# Fitting a minibinder to a HicB-like antitoxin

The surface our binder covers on its target, a HicB-like antitoxin, runs from a set of strands, past a short loop, to a helix and the acidic loop that follows it. The binder has 64 residues and meets this surface with its first and third helices.

Target sequence: MNYTATVTREGDMWLAEVPGLPGAHAYARTLSRLREELTDAVILSADLDDDADVGIEFQLDPKSTNQLIIDAFEVARQRVALRDKECQVVRQTAAVAKKLIADGWSVRDAAGALDVTPGRISQLVKQ

Starting binder: SSGEIWERISREDIAELLKIAETEEEREEVYRLREAHEREPDSMGVALDLTRLYYRLKRKRRAR

Here is the predicted structure of the unmutated complex.
């Protein structure tokens, strides 16, 4: 289960809450502790199994005015978007590589067309 | 602002606590914290106490 949590900095503490889920809020001095505490809070508030796999995406409160925190969260968002795009391109590369080999292309020509190594083509088509 | 956040969280937690409190002792704990909230609505300390009480009661119910 994946949840989006709104995060606010208050003094030397972080506050997180899941909108629309009563009781799902947490407080901690560090973001890693905040994630742990909020995970427990979500399990309790949503009546999930104790061993539920809970994913939490932090989003900074849009009302935040601390520019350094705003900049940090924006850079993190950009890094996640780049990772997601990279994953998408890897999937597309593997799909096209399989089709090229099935159509009779050599590994060397498929590699040249997709701008990867021949070893990478061999790896992708075995998936 | 931060004061508005603590007031809202406290108010929401009080409402949930009143739904799940089962014993007079538990309700008295909620009433004491509600009174503290009414005296100081923006208190982070009261909000934290309410949240901790909520988790303690929720855990108690799950252990049954």
């Amino acid at each position: 289960m994946n949840y989006t949590a709104t995060v606010t900095r208050e003094g030397d503490m972080w506050l997180a809450e899941v909108p629309g889920l009563p009781g799902a809020h947490a407080y901690a001095r560090t973001l890693s502790r905040l994630r742990e505490e909020l995970t427990d809070a979500v399990i309790l508030s949503a009546d999930l199994d104790d061993d539920a796999d809970v994913g939490i995406e932090f989003q900074l409160d849009p009302k935040s005015t601390n520019q350094l925190i705003i900049d940090a969260f924006e850079v993190a968002r950009q890094r996640v978007a780049l990772r997601d795009k990279e994953c998408q391109v890897v999937r597309q590369t593997a799909a096209v590589a399989k089709k090229l080999i099935a159509d009779g292309w050599s590994v060397r020509d498929a590699a040249g067309a997709l701008d990867v190594t021949p070893g990478r083509i061999s790896q992708l088509v075995k998936q | 602002s931060s004061g508005e956040i603590w007031e809202r969280i406290s108010r929401e937690d009080i409402a949930e606590l009143l739904k799940i409190a089962e014993t007079e002792e538990e309700r008295e704990e909620v009433y004491r914290l509600r009174e503290a909230h009414e005296r100081e609505p923006d208190s982070m300390g009261v909000a934290l106490d309410l949240t901790r009480l909520y988790y303690r009661l929720k855990r108690k119910r799950r252990a049954r």

All the structures and binding effects here are computed predictions, and none has been measured. Each step makes a swap or two in the running best and is judged against it. Only improvements are carried forward.

## The acidic loop

Problem: Binder Arg62 rests on the target's Leu44, hydrogen-bonds to its Leu48 backbone and forms a salt bridge with its Asp50. Does the Arg62Glu variant still hold onto the target as well as before?

Solution: No, it is predicted to hold on less well. No reliable pose emerges, but a negative side chain would probably be repelled by this acidic loop.

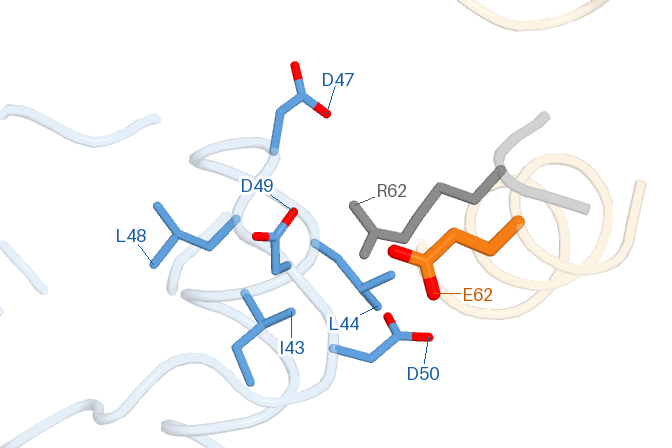
Arg62Glu, with the old side chain in gray, the new one in orange and target residues including Leu44, Leu48 and Asp50 in blue. These views use one predicted model apiece and draw its polar contacts as dashes; the description keeps to bonds found in a majority of the models.

Problem: Binder Lys58 lies against target Leu44 and pairs with target Asp47. Is binding preserved, improved, or reduced following Lys58Phe?

Solution: Greatly reduced, in the prediction. The variant cannot be placed with confidence, though a rigid, uncharged ring has no way to keep the salt bridge.

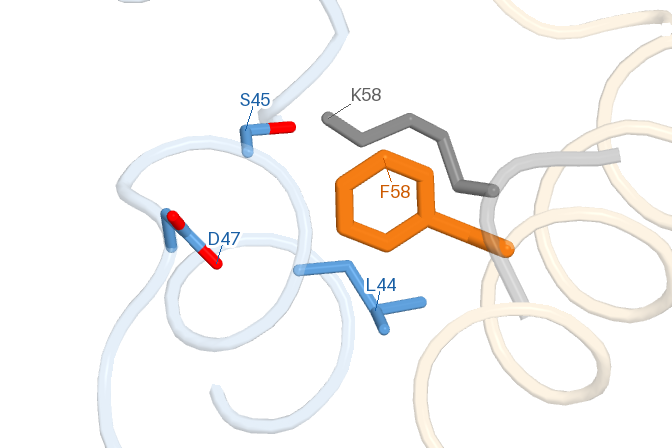
Lys58Phe beside target Leu44, Ser45 and Asp47.

## The face of the strands

Problem: Binder Ile9 nestles against target Leu15 and His25. So if I introduce Ile9Trp, does binding go down?

Solution: Yes, predicted binding drops sharply. There is no trustworthy pose to inspect, but tryptophan may be too bulky for the space isoleucine fills.

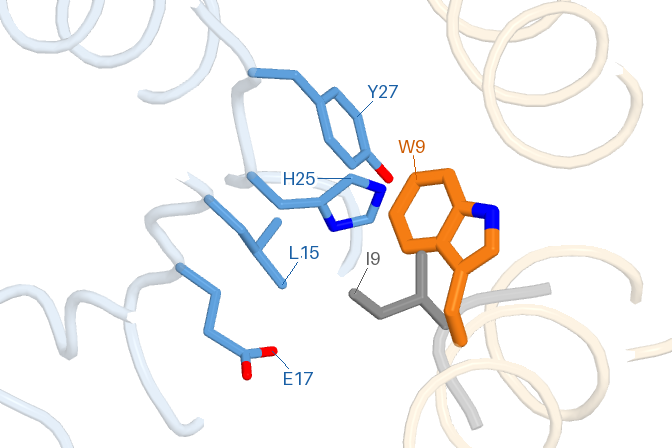
Ile9Trp laid onto the earlier pose, with target Leu15, Glu17, His25 and Tyr27.

Problem: Binder Arg8 forms a salt bridge with target Glu17, while binder Ala47 grazes target Tyr27. Is this binder improved by Arg8Lys together with Ala47Glu?

Solution: It appears not; computed binding worsens greatly, and the pose is uncertain. Lysine's shorter reach or a new charge beside the target's aromatic ring could be responsible, and this step cannot separate them.

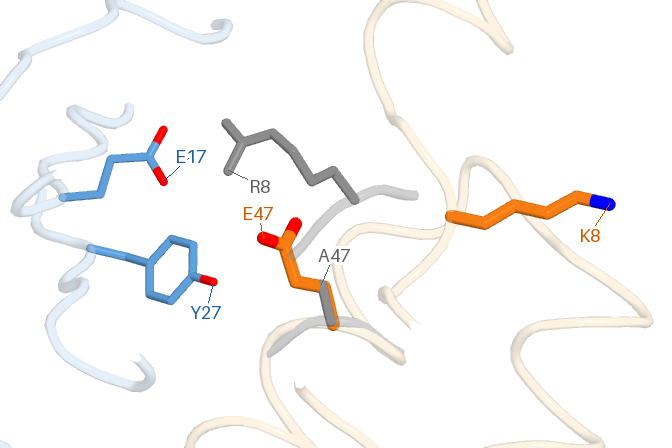
Arg8Lys and Ala47Glu laid onto the earlier pose, with target Glu17 and Tyr27.

## Around the target's His25 and Leu44

Problem: Binder Tyr55 hydrogen-bonds to the target backbone at Gly23 and His25 and leans on target Ala41 and Leu44. Does the Tyr55Arg variant hold on as well as before?

Solution: Yes, and it is predicted to hold even better, so Arg55 joins the running best. It keeps the His25 backbone bond and the Leu44 contact, while binder Trp6 loses touch with target Glu10. The contacts do not explain the gain.

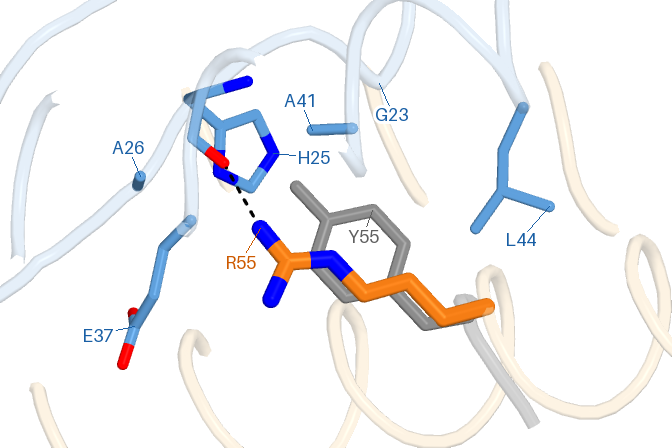
Tyr55Arg among target Gly23, His25, Glu37, Ala41 and Leu44.

Problem: One turn along the third helix, binder Arg59 sits against target Leu44. Is binding preserved, improved, or reduced following Arg59Lys?

Solution: Preserved, as modelled, and Arg59 stays. Lysine makes the same contact, suggesting that either residue's hydrocarbon stem can cover the leucine.

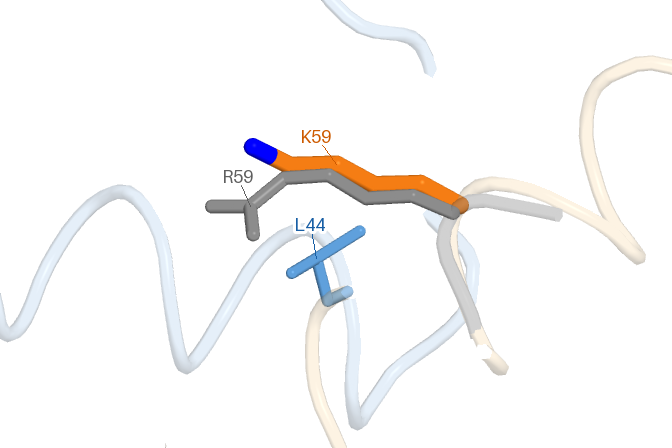
Arg59Lys next to target Leu44.

Problem: Asp13, on the binder's first helix, hydrogen-bonds to target His25. If I introduce Asp13Asn, does binding go down?

Solution: No, predicted binding holds steady. Asparagine only brushes target Gly23 and His25, so the charge and the hydrogen bond both look dispensable.

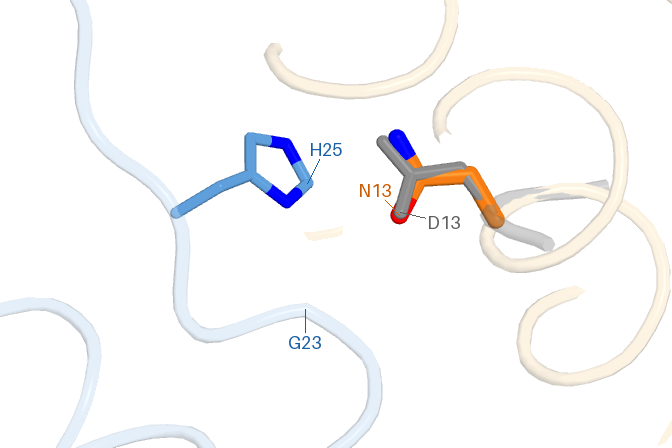
Asp13Asn near target Gly23 and His25.

Problem: Out on the strands, target Glu17 pairs with binder Arg8. Is the binder improved by Arg8Ala?

Solution: It appears not; modelled binding worsens. Alanine makes no lasting target contact, and the lost salt bridge likely outweighs a new contact between binder Glu12 and target Pro22.

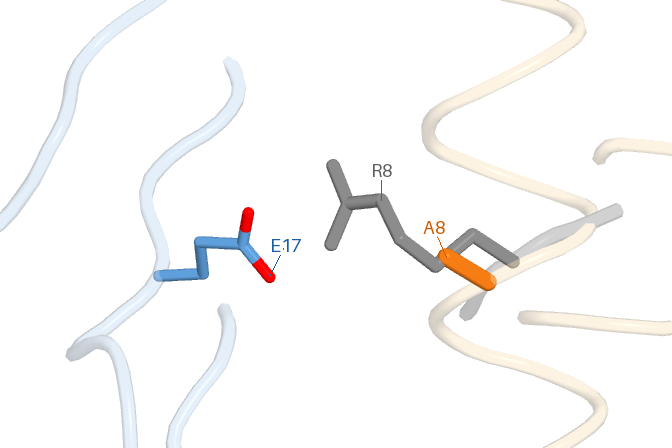
Arg8Ala with target Glu17.

Problem: Thr51, on the binder's third helix, rests against target His25. Does the Thr51Trp variant still hold on as well?

Solution: Yes, about as well by prediction, and Thr51 stays. Tryptophan spreads over target His25, Ala26 and Tyr27 and bonds to the His25 backbone, while binder Arg55 loses its own bond there. The gains and the loss may cancel.

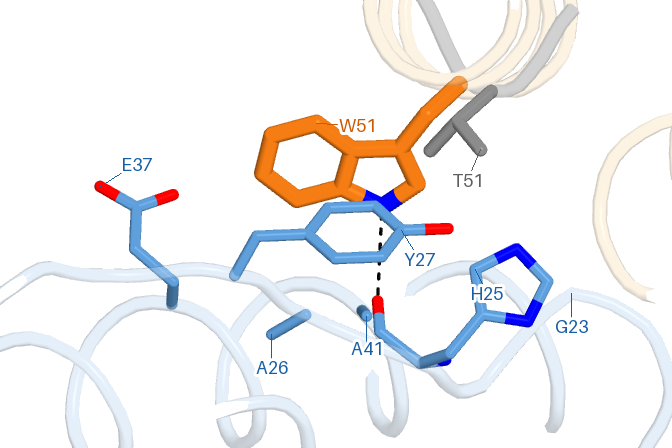
Thr51Trp with target residues including His25, Ala26 and Tyr27.

Problem: In the running best, binder Lys58 lies along target Leu44, bonds to its backbone and pairs with target Asp47. Is binding preserved, improved, or reduced following Lys58Asn?

Solution: Reduced, the prediction says. Asparagine only skims target Leu44 and Ser45, although binder Arg62 picks up contact with Leu44. Together with the phenylalanine result, this suggests that position 58 needs reach and positive charge.

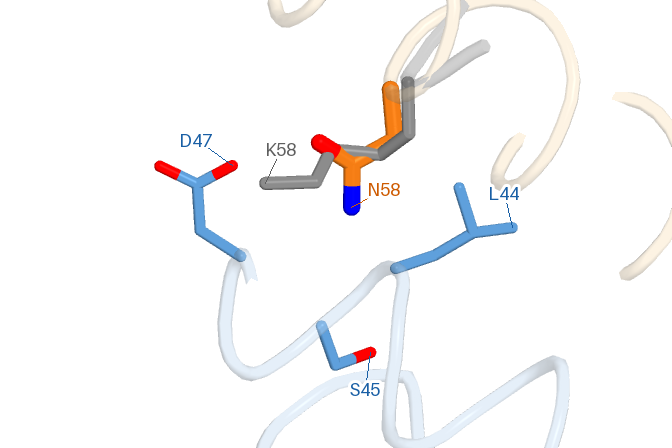
Lys58Asn beside target Leu44, Ser45 and Asp47.

## The rim and the short loop

Problem: Binder Ile5 makes a hydrophobic contact with target Leu15. So if I introduce Ile5Arg, does binding go down?

Solution: Yes, computed binding drops. Arg5 finds no stable partner, and other contacts shift. Binder Trp6 leaves target Tyr27, binder Ile9 leaves target Leu15, and binder Arg8 trades target Glu17 for Glu10. Binder Asp13 gains a bond to the target's Gly23 backbone and binder Met44 reaches Leu15, but these apparently cannot make up for unsettling the first helix.

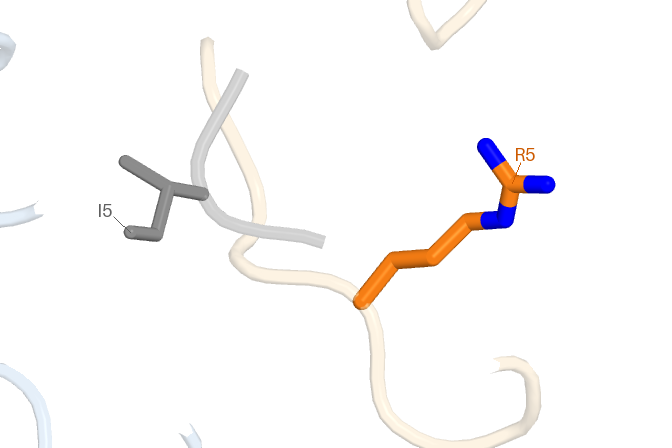
Ile5Arg, with the old binder laid onto the new pose and no target residue close enough to draw.

Problem: Binder Asp13 still hydrogen-bonds to target His25. Is the binder improved by Asp13Glu?

Solution: It appears not; predicted binding weakens. Glutamate bonds to the target's Gly23 backbone instead, and binder Ser2 settles against target Glu10. The longer side chain may carry its charge somewhere less welcoming.

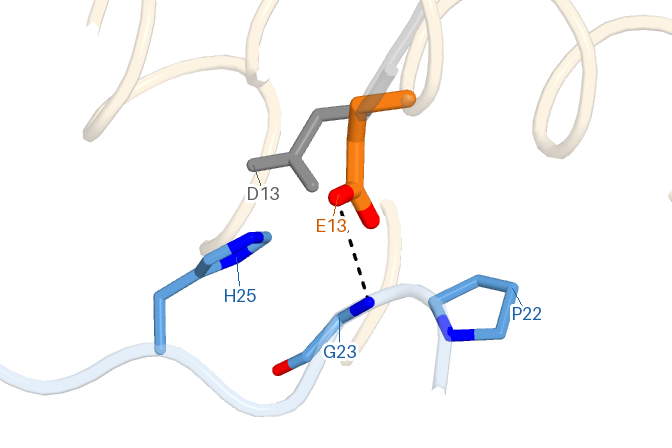
Asp13Glu near target Pro22, Gly23 and His25.

Problem: Binder Tyr54 covers target Gly23, and binder Arg62 engages the target's Leu48 backbone and Asp50. Does a variant with Tyr54Phe and Arg62Lys hold on as well as before?

Solution: Yes, and even better in the model, so both swaps enter the running best. Phe54 keeps target Gly23 and adds Ser45, while Lys62 retains the backbone bond and salt bridge. The binder's own Leu48 loses contact with target Tyr27. Neither swap can be credited alone.

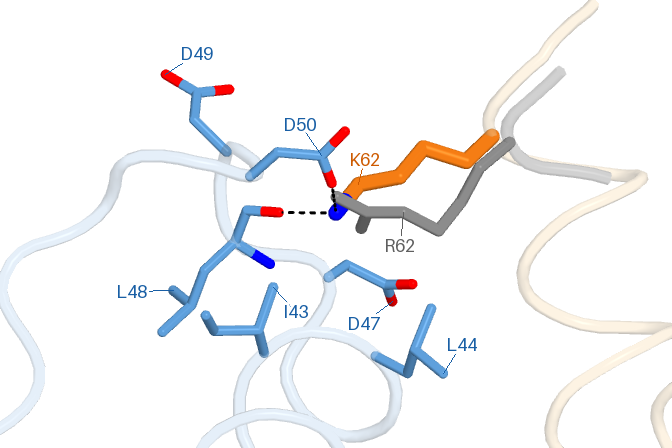
Arg62Lys with target residues including Leu44, Leu48 and Asp50.

Problem: Ala15, on the binder's first helix, has no persistent contact with the target. Is binding preserved, improved, or reduced following Ala15Glu?

Solution: Preserved, as computed, and Ala15 stays. Glutamate finds no partner either, probably because this position lies outside the interface.

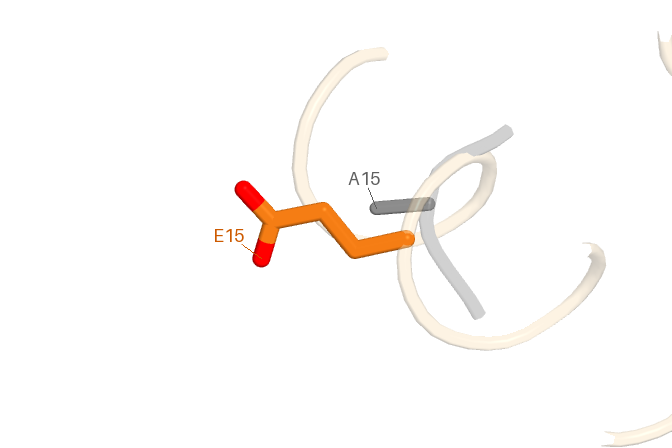
Ala15Glu, with no target residue near enough to show.

Problem: Binder Asp13 now both touches and hydrogen-bonds to target His25. If I introduce Asp13Leu, does binding go down?

Solution: No, predicted binding goes up, and Leu13 is carried forward. Leucine only grazes target Pro22, Gly23 and His25. Elsewhere, binder Thr51 gains a hydrogen bond to target His25, binder Arg55 gains one to the target's Gly23 backbone, and binder Ser2 leans on target Glu10. Binder Phe54 loses target Ser45, and binder Glu12 no longer sits near the like-charged target Glu17. The benefit may therefore be indirect, with the neighbors seated better.

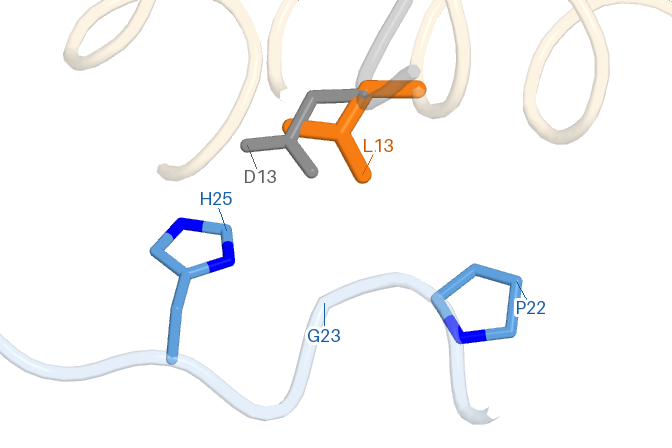
Asp13Leu near target Pro22, Gly23 and His25.

Problem: Binder Leu13 lightly contacts target Pro22, Gly23 and His25. Is the binder improved by Leu13Thr?

Solution: It appears not; expected binding falls. Threonine keeps just a faint contact with His25. Since neutral asparagine brings no gain over aspartate, leucine's advantage probably involves its shape and nonpolar character as well as its lack of charge.

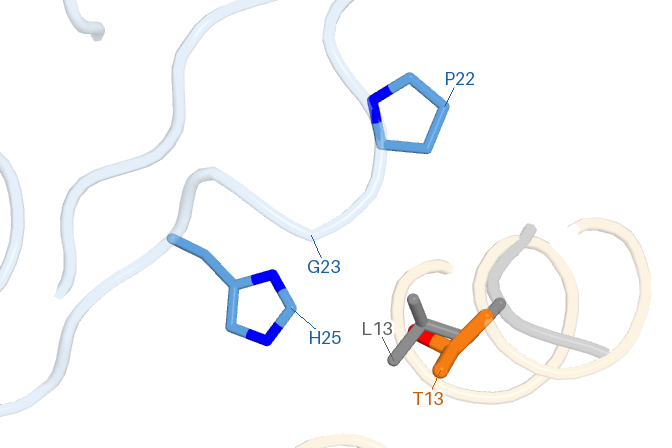
Leu13Thr near target Pro22, Gly23 and His25.

Problem: Binder Ser2 touches and hydrogen-bonds to target Glu10. Does the Ser2Asn variant hold on as well?

Solution: Yes, just as well in the prediction, and Ser2 stays. Asparagine keeps those contacts and adds a backbone hydrogen bond with Glu10, which may be worth little at an edge where water competes.

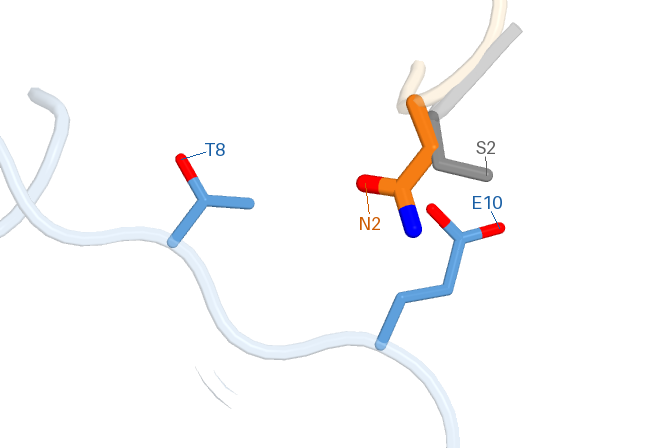
Ser2Asn beside target Thr8 and Glu10.

Problem: Binder Arg55 bonds to the target backbone at Gly23 and His25 and rests on target Leu44. Is binding preserved, improved, or reduced following Arg55His?

Solution: Preserved, as modelled, so Arg55 remains. Histidine keeps Gly23 and Leu44, loses the His25 bond and adds target Ala41, while binder Leu13 settles onto target His25. Histidine is usually neutral, so a full positive charge seems unnecessary here.

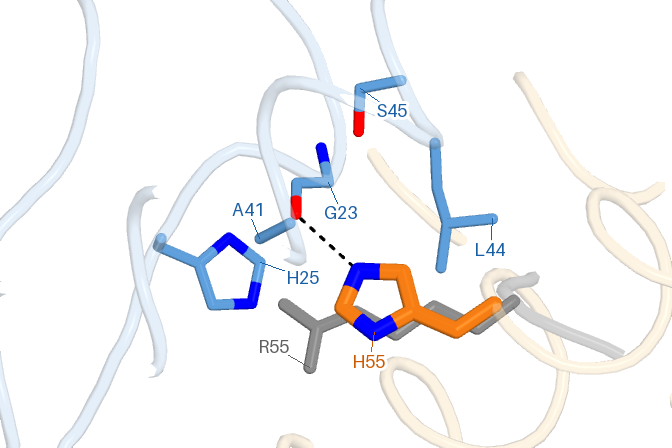
Arg55His among target Gly23, His25, Ala41, Leu44 and Ser45.

## The whole interface

The best design overall carries Asp13Leu, Tyr54Phe, Tyr55Arg and Arg62Lys. It is predicted to bind far better than the starting binder, and its interface is modelled with confidence.

Final binder: SSGEIWERISRELIAELLKIAETEEEREEVYRLREAHEREPDSMGVALDLTRLFRRLKRKRKAR

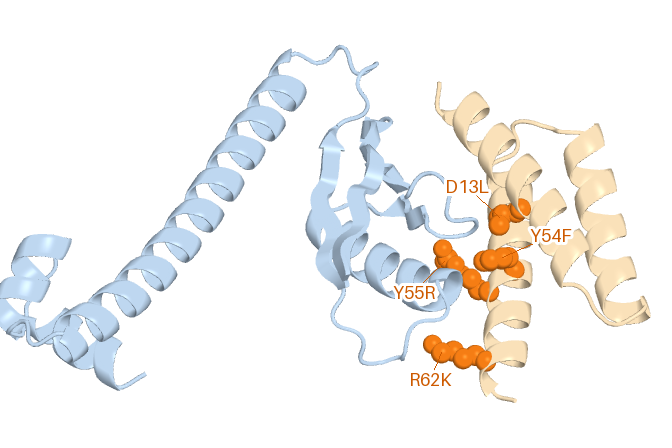
The final complex, with the target in pale blue, the binder in pale orange and side chains that differ from the start as orange spheres.

So what does this target want? Above all, the predictions favor long, positive binder side chains opposite its acids: Arg8 for target Glu17, Lys58 for target Asp47, and lysine or arginine at 62 for target Asp50. Over the strands, they favor moderately sized hydrophobic residues, with binder Ile5 and Ile9 covering target Leu15 and His25.

In the middle, they favor leucine at binder position 13 and arginine or histidine at 55 to bond with the target backbone. Phenylalanine at 54 suits the short loop, though it is tried only alongside Lys62. Binder positions 2, 15, 51 and 59 tolerate the swaps tried without benefit.

The predictions argue against acid at binder position 62, uncharged residues at 58, alanine at 8, a bulky ring at 9, arginine at 5, and glutamate or threonine at 13.